The target is a phage repressor protein from Halobacteriales.

Target sequence: MTNADNMILEFFEENLLALPPSVVSYHLDFSRTHIRNRMRKLESEGLLNKVHEQRGYYEITQKGLDYLAGELKAEDLEFDD

Starting binder sequence: SSDAAILFDLMYKLIKGKISSEEFSREFFRIFGDVYEEVKRESGGKMAKDEIFDEVVERYIKEDPEALEEMLASN

All structures and binding effects described here are predicted by computation, not measured in the laboratory.

## Variant 1

The Ser25→Asn + Asp50→Glu variant is predicted to bind more tightly than the starting design, and becomes the current lead. In binder helix 2, Asn25 preserves serine's hydrogen bond to target Arg55. In helix 3, the longer Glu50 keeps the salt bridge to target Lys50 but loses the one to Arg40, while neighboring Glu51 gains one to target Arg36. Neither change can be credited alone.

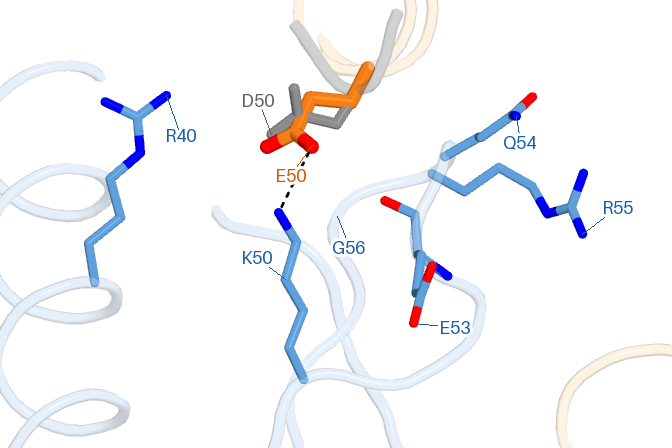
Asp50→Glu near target Arg40, Lys50 and Arg55, with the old side chain gray, the new one orange and target residues blue. Here and below, any dashes link polar atoms that lie close in one sampled model; a bond that most other predictions lack is treated as absent in the text.

## Variant 2

With Glu51→Asp + Asn75→Met, the binder's predicted hold loosens. Binder Glu51 pairs with both Arg36 and Arg40 of the target, whereas aspartate, one carbon shorter, reaches only Arg40. At the binder's tail, Met75 rests against target Leu17 as asparagine does. The shortened acid is a plausible cause, although other contacts also shift.

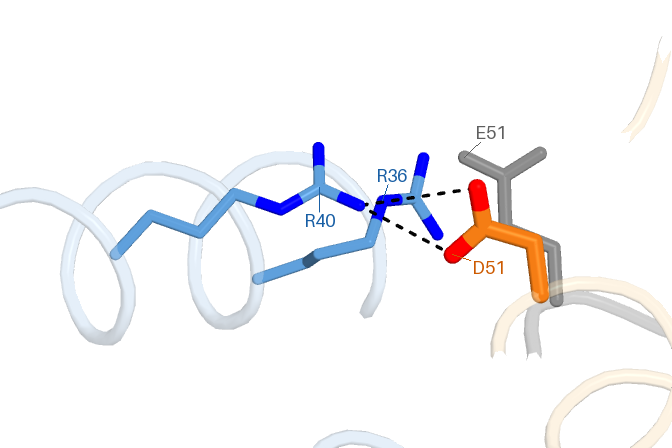
Glu51→Asp beside target Arg36 and Arg40.

## Variant 3

Ile61→Glu + Asn75→Val is expected to weaken the complex greatly. In the current lead, Ile61 of helix 3 sits against target Ser22, Val23 and Tyr26, and Asn75 meets target Leu17. The variant cannot be placed reliably on the target, so its contacts are unknown. Burying a charge on the largely nonpolar patch beneath Ile61 would probably be costly.

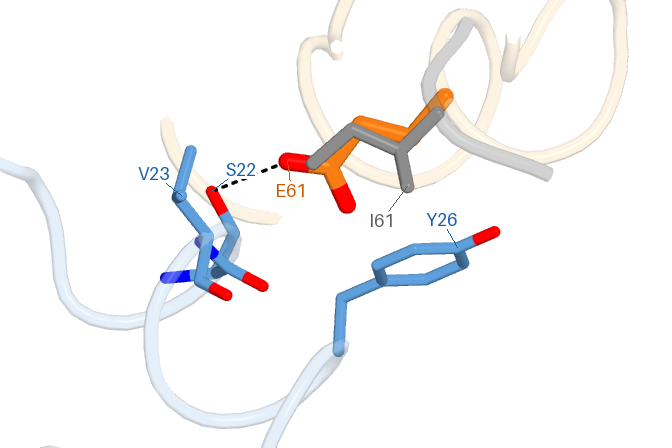
Ile61→Glu with target Ser22, Val23 and Tyr26.

## Variant 4

The Leu14→Ile + Glu50→Gln + Glu58→Leu variant is modelled as binding less tightly than the current lead. In binder helix 1, Ile14 keeps leucine's contact with target His52 but loses Arg55. Gln50 reduces the salt bridge with target Lys50 to a hydrogen bond, and Leu58 trades an ion pair with target Arg32 for contact with Ser22. Any of these losses could contribute.

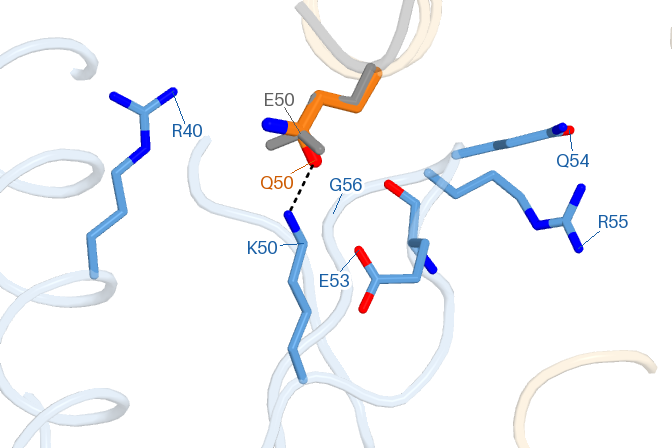
Glu50→Gln near target Lys50, Gln54 and Arg55.

## Variant 5

With Leu14→Glu + Glu58→Ser + Glu70→Lys, the predicted hold tightens greatly, and this variant becomes the current lead. Where binder Leu14 only leans on target His52 and Arg55, Glu14 hydrogen-bonds to His52 and Tyr57 and forms a salt bridge with Arg55. Binder Ser58 still touches target Arg32 but gives up the ion pair, and position 70 has no lasting contact before or after.

Glu14 is the likeliest source of the gain, though it is not tested alone. A carboxylate suits a site ringed by hydrogen-bond donors and a positive charge.

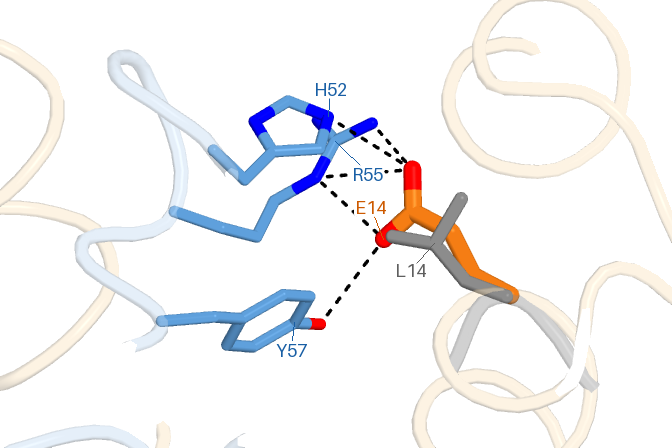
Leu14→Glu among target His52, Arg55 and Tyr57.

## Variant 6

Ile15→Arg + Glu69→Lys is expected to weaken the complex. Binder Arg15 meets the same target residues as isoleucine, Leu17, Ala18 and Tyr57, but its charge finds no partner there. In helix 4, Lys69 loses glutamate's hydrogen bond to target His27 and only grazes Tyr26. Binder Tyr12, Leu72 and Asn75 also lose contact with the target's Leu17–Leu19 loop, suggesting a poorer fit along this greasy stretch.

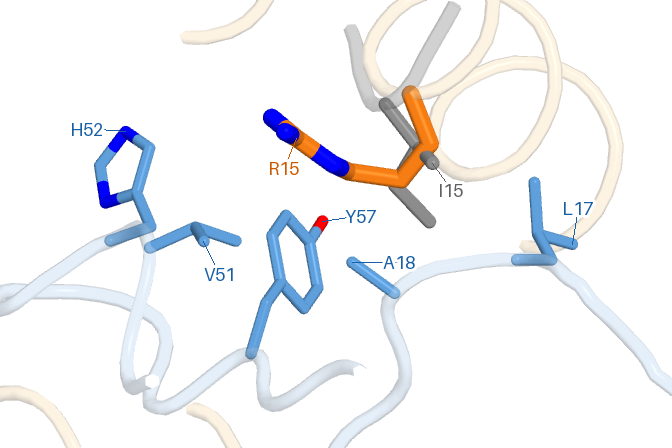
Ile15→Arg against target Leu17, Ala18 and Tyr57.

## Variant 7

The Leu68→Ser + Met71→Glu + Asn75→Leu variant is predicted to bind less tightly than the current lead. Binder Leu68 covers target Val23 and Tyr26, which the small, polar serine no longer reaches. Glu71 loses methionine's light touch on target Leu17 and Leu19, while Leu75 stays against Leu17. Lost nonpolar packing from helix 4 probably explains the decline.

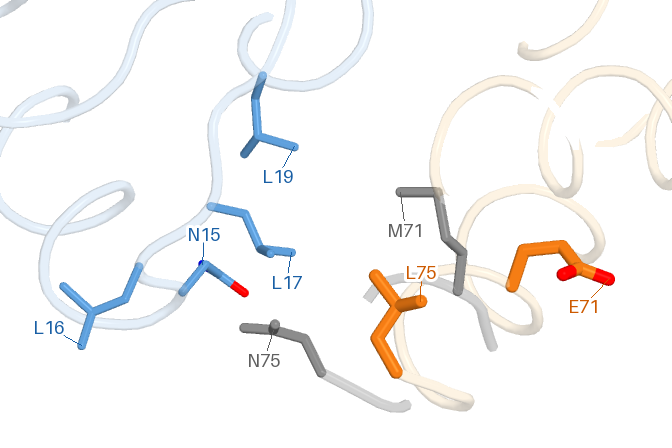
Asn75→Leu and Met71→Glu near target Leu17 and Leu19.

## Variant 8

With Tyr12→Met + Glu50→Gln + Leu72→Met, the predicted hold stays about the same, and the current lead is kept. Binder Met12 takes over tyrosine's contact with target Leu17, and Met72 extends from target Leu19 to Val23 and His27. Gln50 exchanges the salt bridge with target Lys50 for a hydrogen bond, but also removes a negative charge near target Glu53. Gains and losses may cancel.

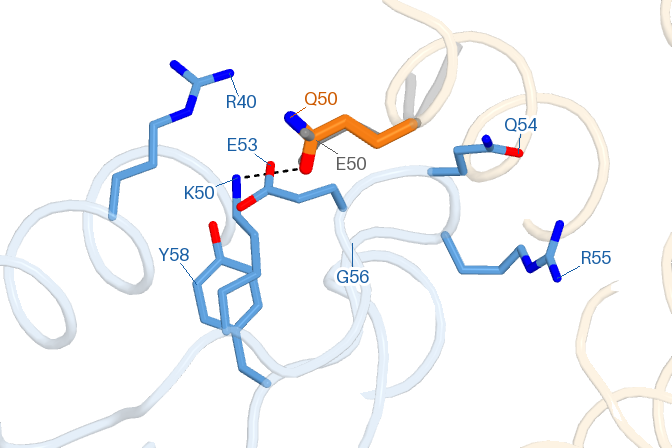
Glu50→Gln near target Lys50, Glu53 and Gln54.

## Variant 9

Phe24→Glu + Lys49→Ser + Met71→Val is expected to weaken the complex greatly. Binder positions 49 and 71 have only marginal contacts to begin with. In helix 2, Phe24 lies against target Arg55, and Glu24 adds a salt bridge to it. However, binder Glu14 loses its bonds to target His52, Arg55 and Tyr57. The two acids apparently compete, so one new ion pair may cost a whole network.

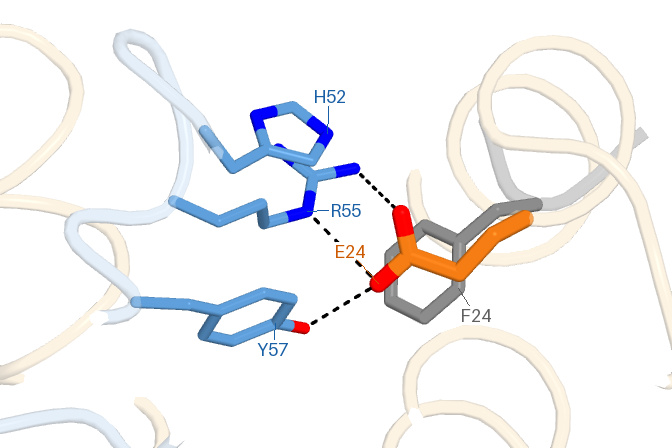
Phe24→Glu near target His52, Arg55 and Tyr57.

## Variant 10

The Tyr12→Ile + Phe53→Trp + Asn75→Tyr variant is computed to bind less tightly than the current lead. Binder positions 12 and 75 both stay on target Leu17. In helix 3, Trp53 keeps phenylalanine's contacts with target Arg55 and Tyr57 and adds a hydrogen bond to the Arg55 backbone. Yet binder Ile15 and Leu72 lose target Leu17 and Leu19, respectively, perhaps because the larger rings disturb the fit.

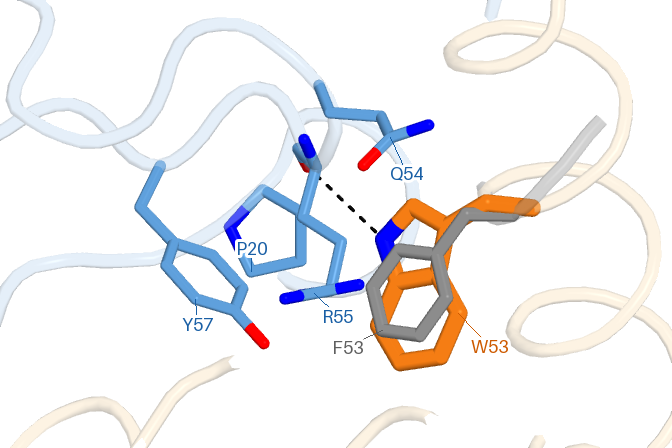
Phe53→Trp beside target Arg55 and Tyr57.

## Variant 11

With Lys49→Ala + Glu69→Lys, the predicted hold is essentially unchanged, so the current lead stays. Binder position 49 only brushes target Gln54 with either side chain. Lys69 again gives up the hydrogen bond to target His27, apparently at little cost. This points to Ile15→Arg as the more likely liability in variant 6.

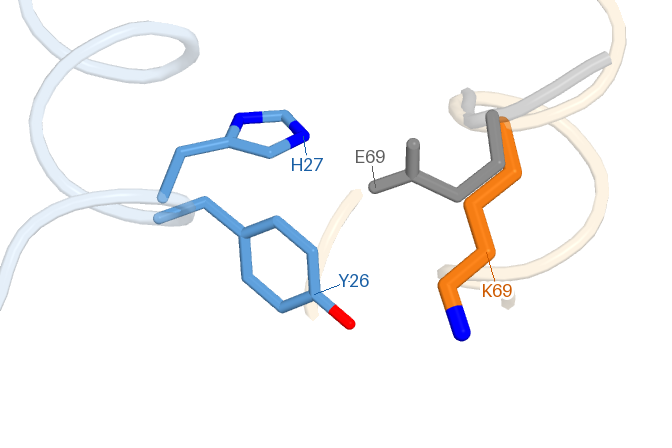
Glu69→Lys near target Tyr26 and His27.

## Variant 12

Ile15→Leu + Phe24→Leu is expected to weaken the complex greatly. Binder Leu15 keeps target Ala18 and Tyr57 but loses Leu17, as does binder Tyr12. Leu24 still touches target Arg55, though without an aromatic face to offer its charged group. These modest contact differences do not fully explain so large a drop; exact side-chain shape may matter.

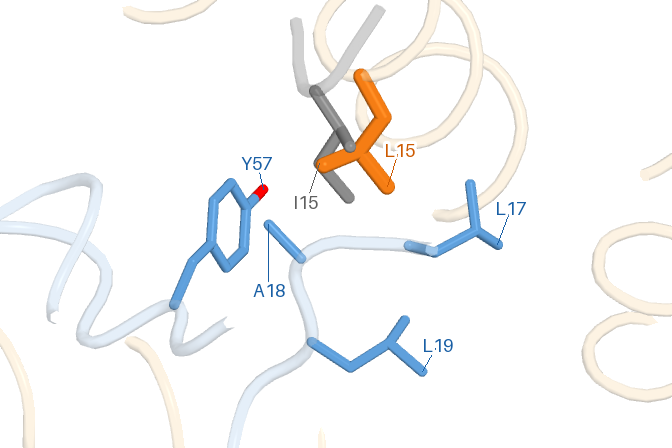
Ile15→Leu beside target Leu17, Ala18 and Tyr57.

## Variant 13

The Glu14→Gln + Asn25→Leu variant is predicted to bind far less tightly than the current lead. Binder Gln14 resembles glutamate in size but is neutral: it keeps the hydrogen bond to target His52 and loses the bonds to Arg55 and Tyr57. Binder Leu25 cannot replace asparagine's hydrogen bond to Arg55. That arginine thus loses two polar partners at once, a likely reason for the decline.

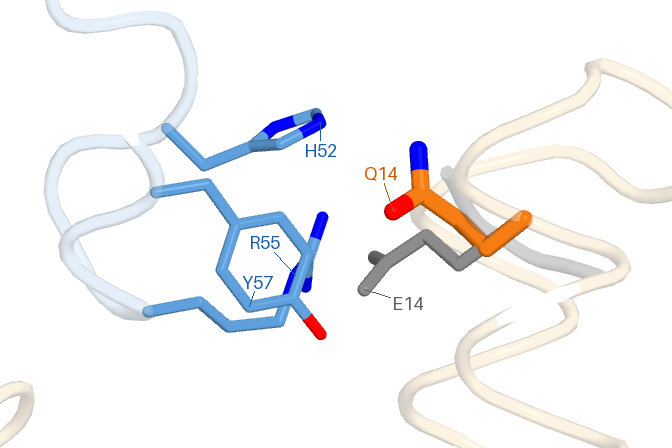
Glu14→Gln among target His52, Arg55 and Tyr57.

## Variant 14

With Asn25→Leu + Ser58→Thr + Asn75→Leu, the predicted hold loosens greatly. Binder Thr58 adds a hydrogen bond to target Arg32, and Leu75 remains on target Leu17. Leu25 touches target Arg55 without hydrogen-bonding to it, and binder Glu14 loses its bond to target Tyr57. Both variants carrying Leu25 fare much worse, suggesting that this position needs a polar group.

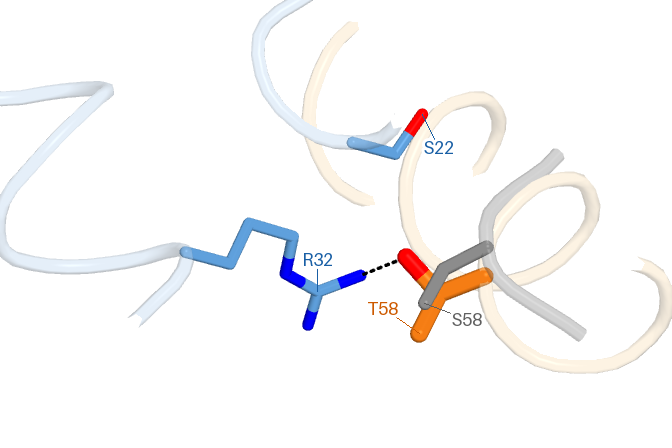
Ser58→Thr near target Ser22 and Arg32.

## Variant 15

Ile15→Tyr + Leu72→Tyr is expected to weaken the complex greatly. Binder Tyr15 gains a hydrogen bond to the backbone of target Leu16 but loses contact with Tyr57. Binder Tyr72 leaves target Leu19 for Leu17 and His27, hydrogen-bonding to the histidine, while binder Leu68 loses target Val23. The new bonds seem not to repay the disturbed nonpolar packing.

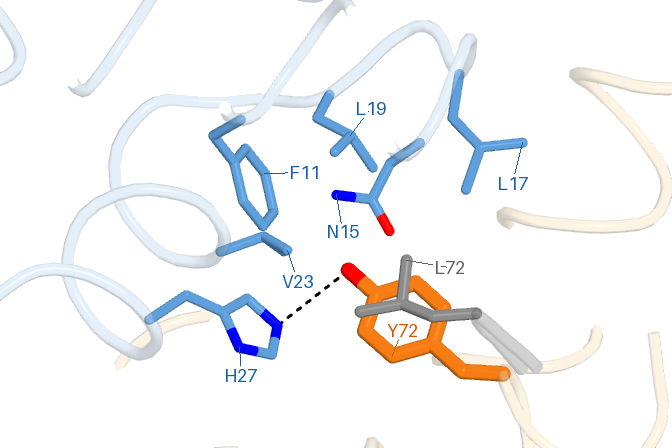
Leu72→Tyr near target Leu17, Leu19 and His27.

## Variant 16

The Glu50→Gln + Asp54→His variant is modelled as binding far less tightly than the current lead. In helix 3, Asp54 hydrogen-bonds to both the side chain and backbone of target Ser22 and pairs with Arg32. His54 loses all three bonds, instead touching target Pro20, Pro21 and Arg32 and bonding to the Arg55 backbone. Gln50 trades target Lys50 for backbone bonds to Glu53 and Gln54. Since Gln50 is tolerated in variant 8, His54 is the probable cause.

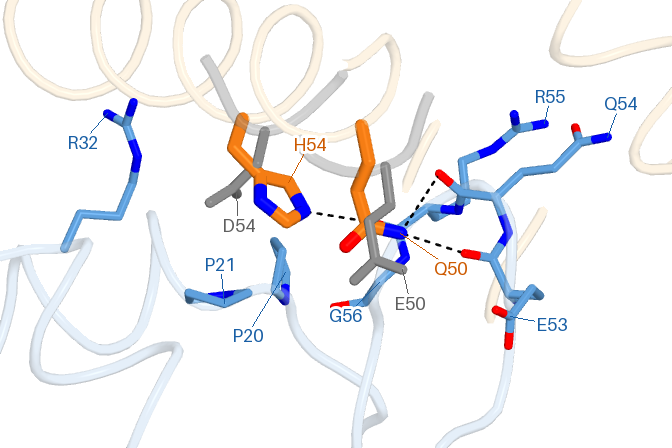
Asp54→His and Glu50→Gln with target Pro21, Arg32, Gln54 and Arg55.

## Variant 17

With Phe53→Met + Asp54→Trp, the predicted hold loosens greatly. Binder Met53 loses target Tyr57 and scarcely reaches Arg55. Trp54 lies against target Pro20, Arg55 and Tyr57, abandoning Ser22 and Arg32. As with histidine, a ring seems a poor substitute for a small acid at the start of a target helix, where backbone amides offer hydrogen bonds.

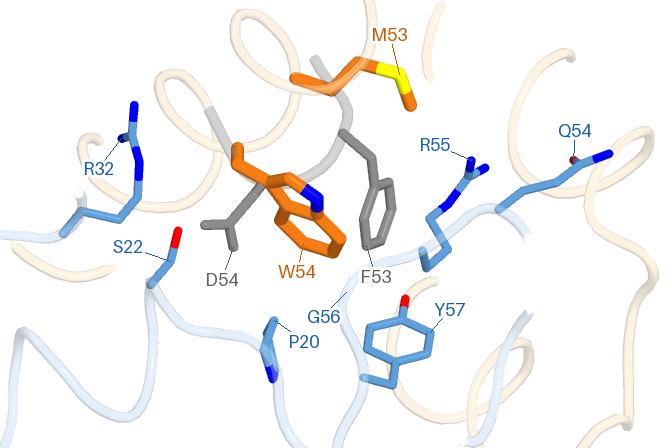
Asp54→Trp and Phe53→Met near target Ser22, Arg32, Arg55 and Tyr57.

## What the target favors

The best design is variant 5, which carries Leu14→Glu + Ser25→Asn + Asp50→Glu + Glu58→Ser + Glu70→Lys. It has a confidently modelled interface and is predicted to bind far more tightly than the starting design.

Final binder sequence: SSDAAILFDLMYKEIKGKISSEEFNREFFRIFGDVYEEVKRESGGKMAKEEIFDEVVSRYIKEDPEALEKMLASN

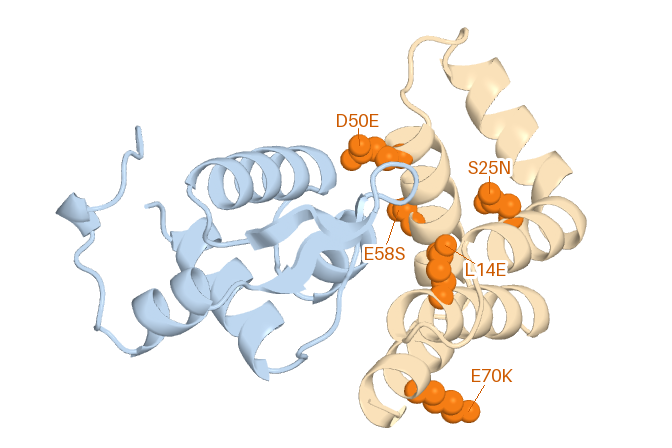
The final complex, with the target pale blue, the binder pale orange and side chains that differ from the start as orange spheres.

Because the changes come in groups, preferences at single positions are inferences. The predictions favor two polar anchors on the binder. One is Glu14, bonded to target His52, Arg55 and Tyr57, with polar Asn25 and aromatic Phe24 and Phe53 also surrounding Arg55. The other is the small acid Asp54, engaging target Ser22 and Arg32. Nearby, a glutamate at binder position 51 suits the basic patch around target Arg40.

The predictions also favor close-fitting nonpolar side chains: binder Ile15 against target Leu17, Ala18 and Tyr57, Ile61 and Leu68 against target Val23 and Tyr26, and leucine or methionine at binder position 72 against target Leu19. Binder positions 49 and 69 appear tolerant, as does glutamine at 50. The changes to avoid are those that put charged or polar groups on the nonpolar patches, add a competing acid at binder position 24, strip target Arg55 of its polar partners, or replace a well-fitted side chain with a bulkier ring.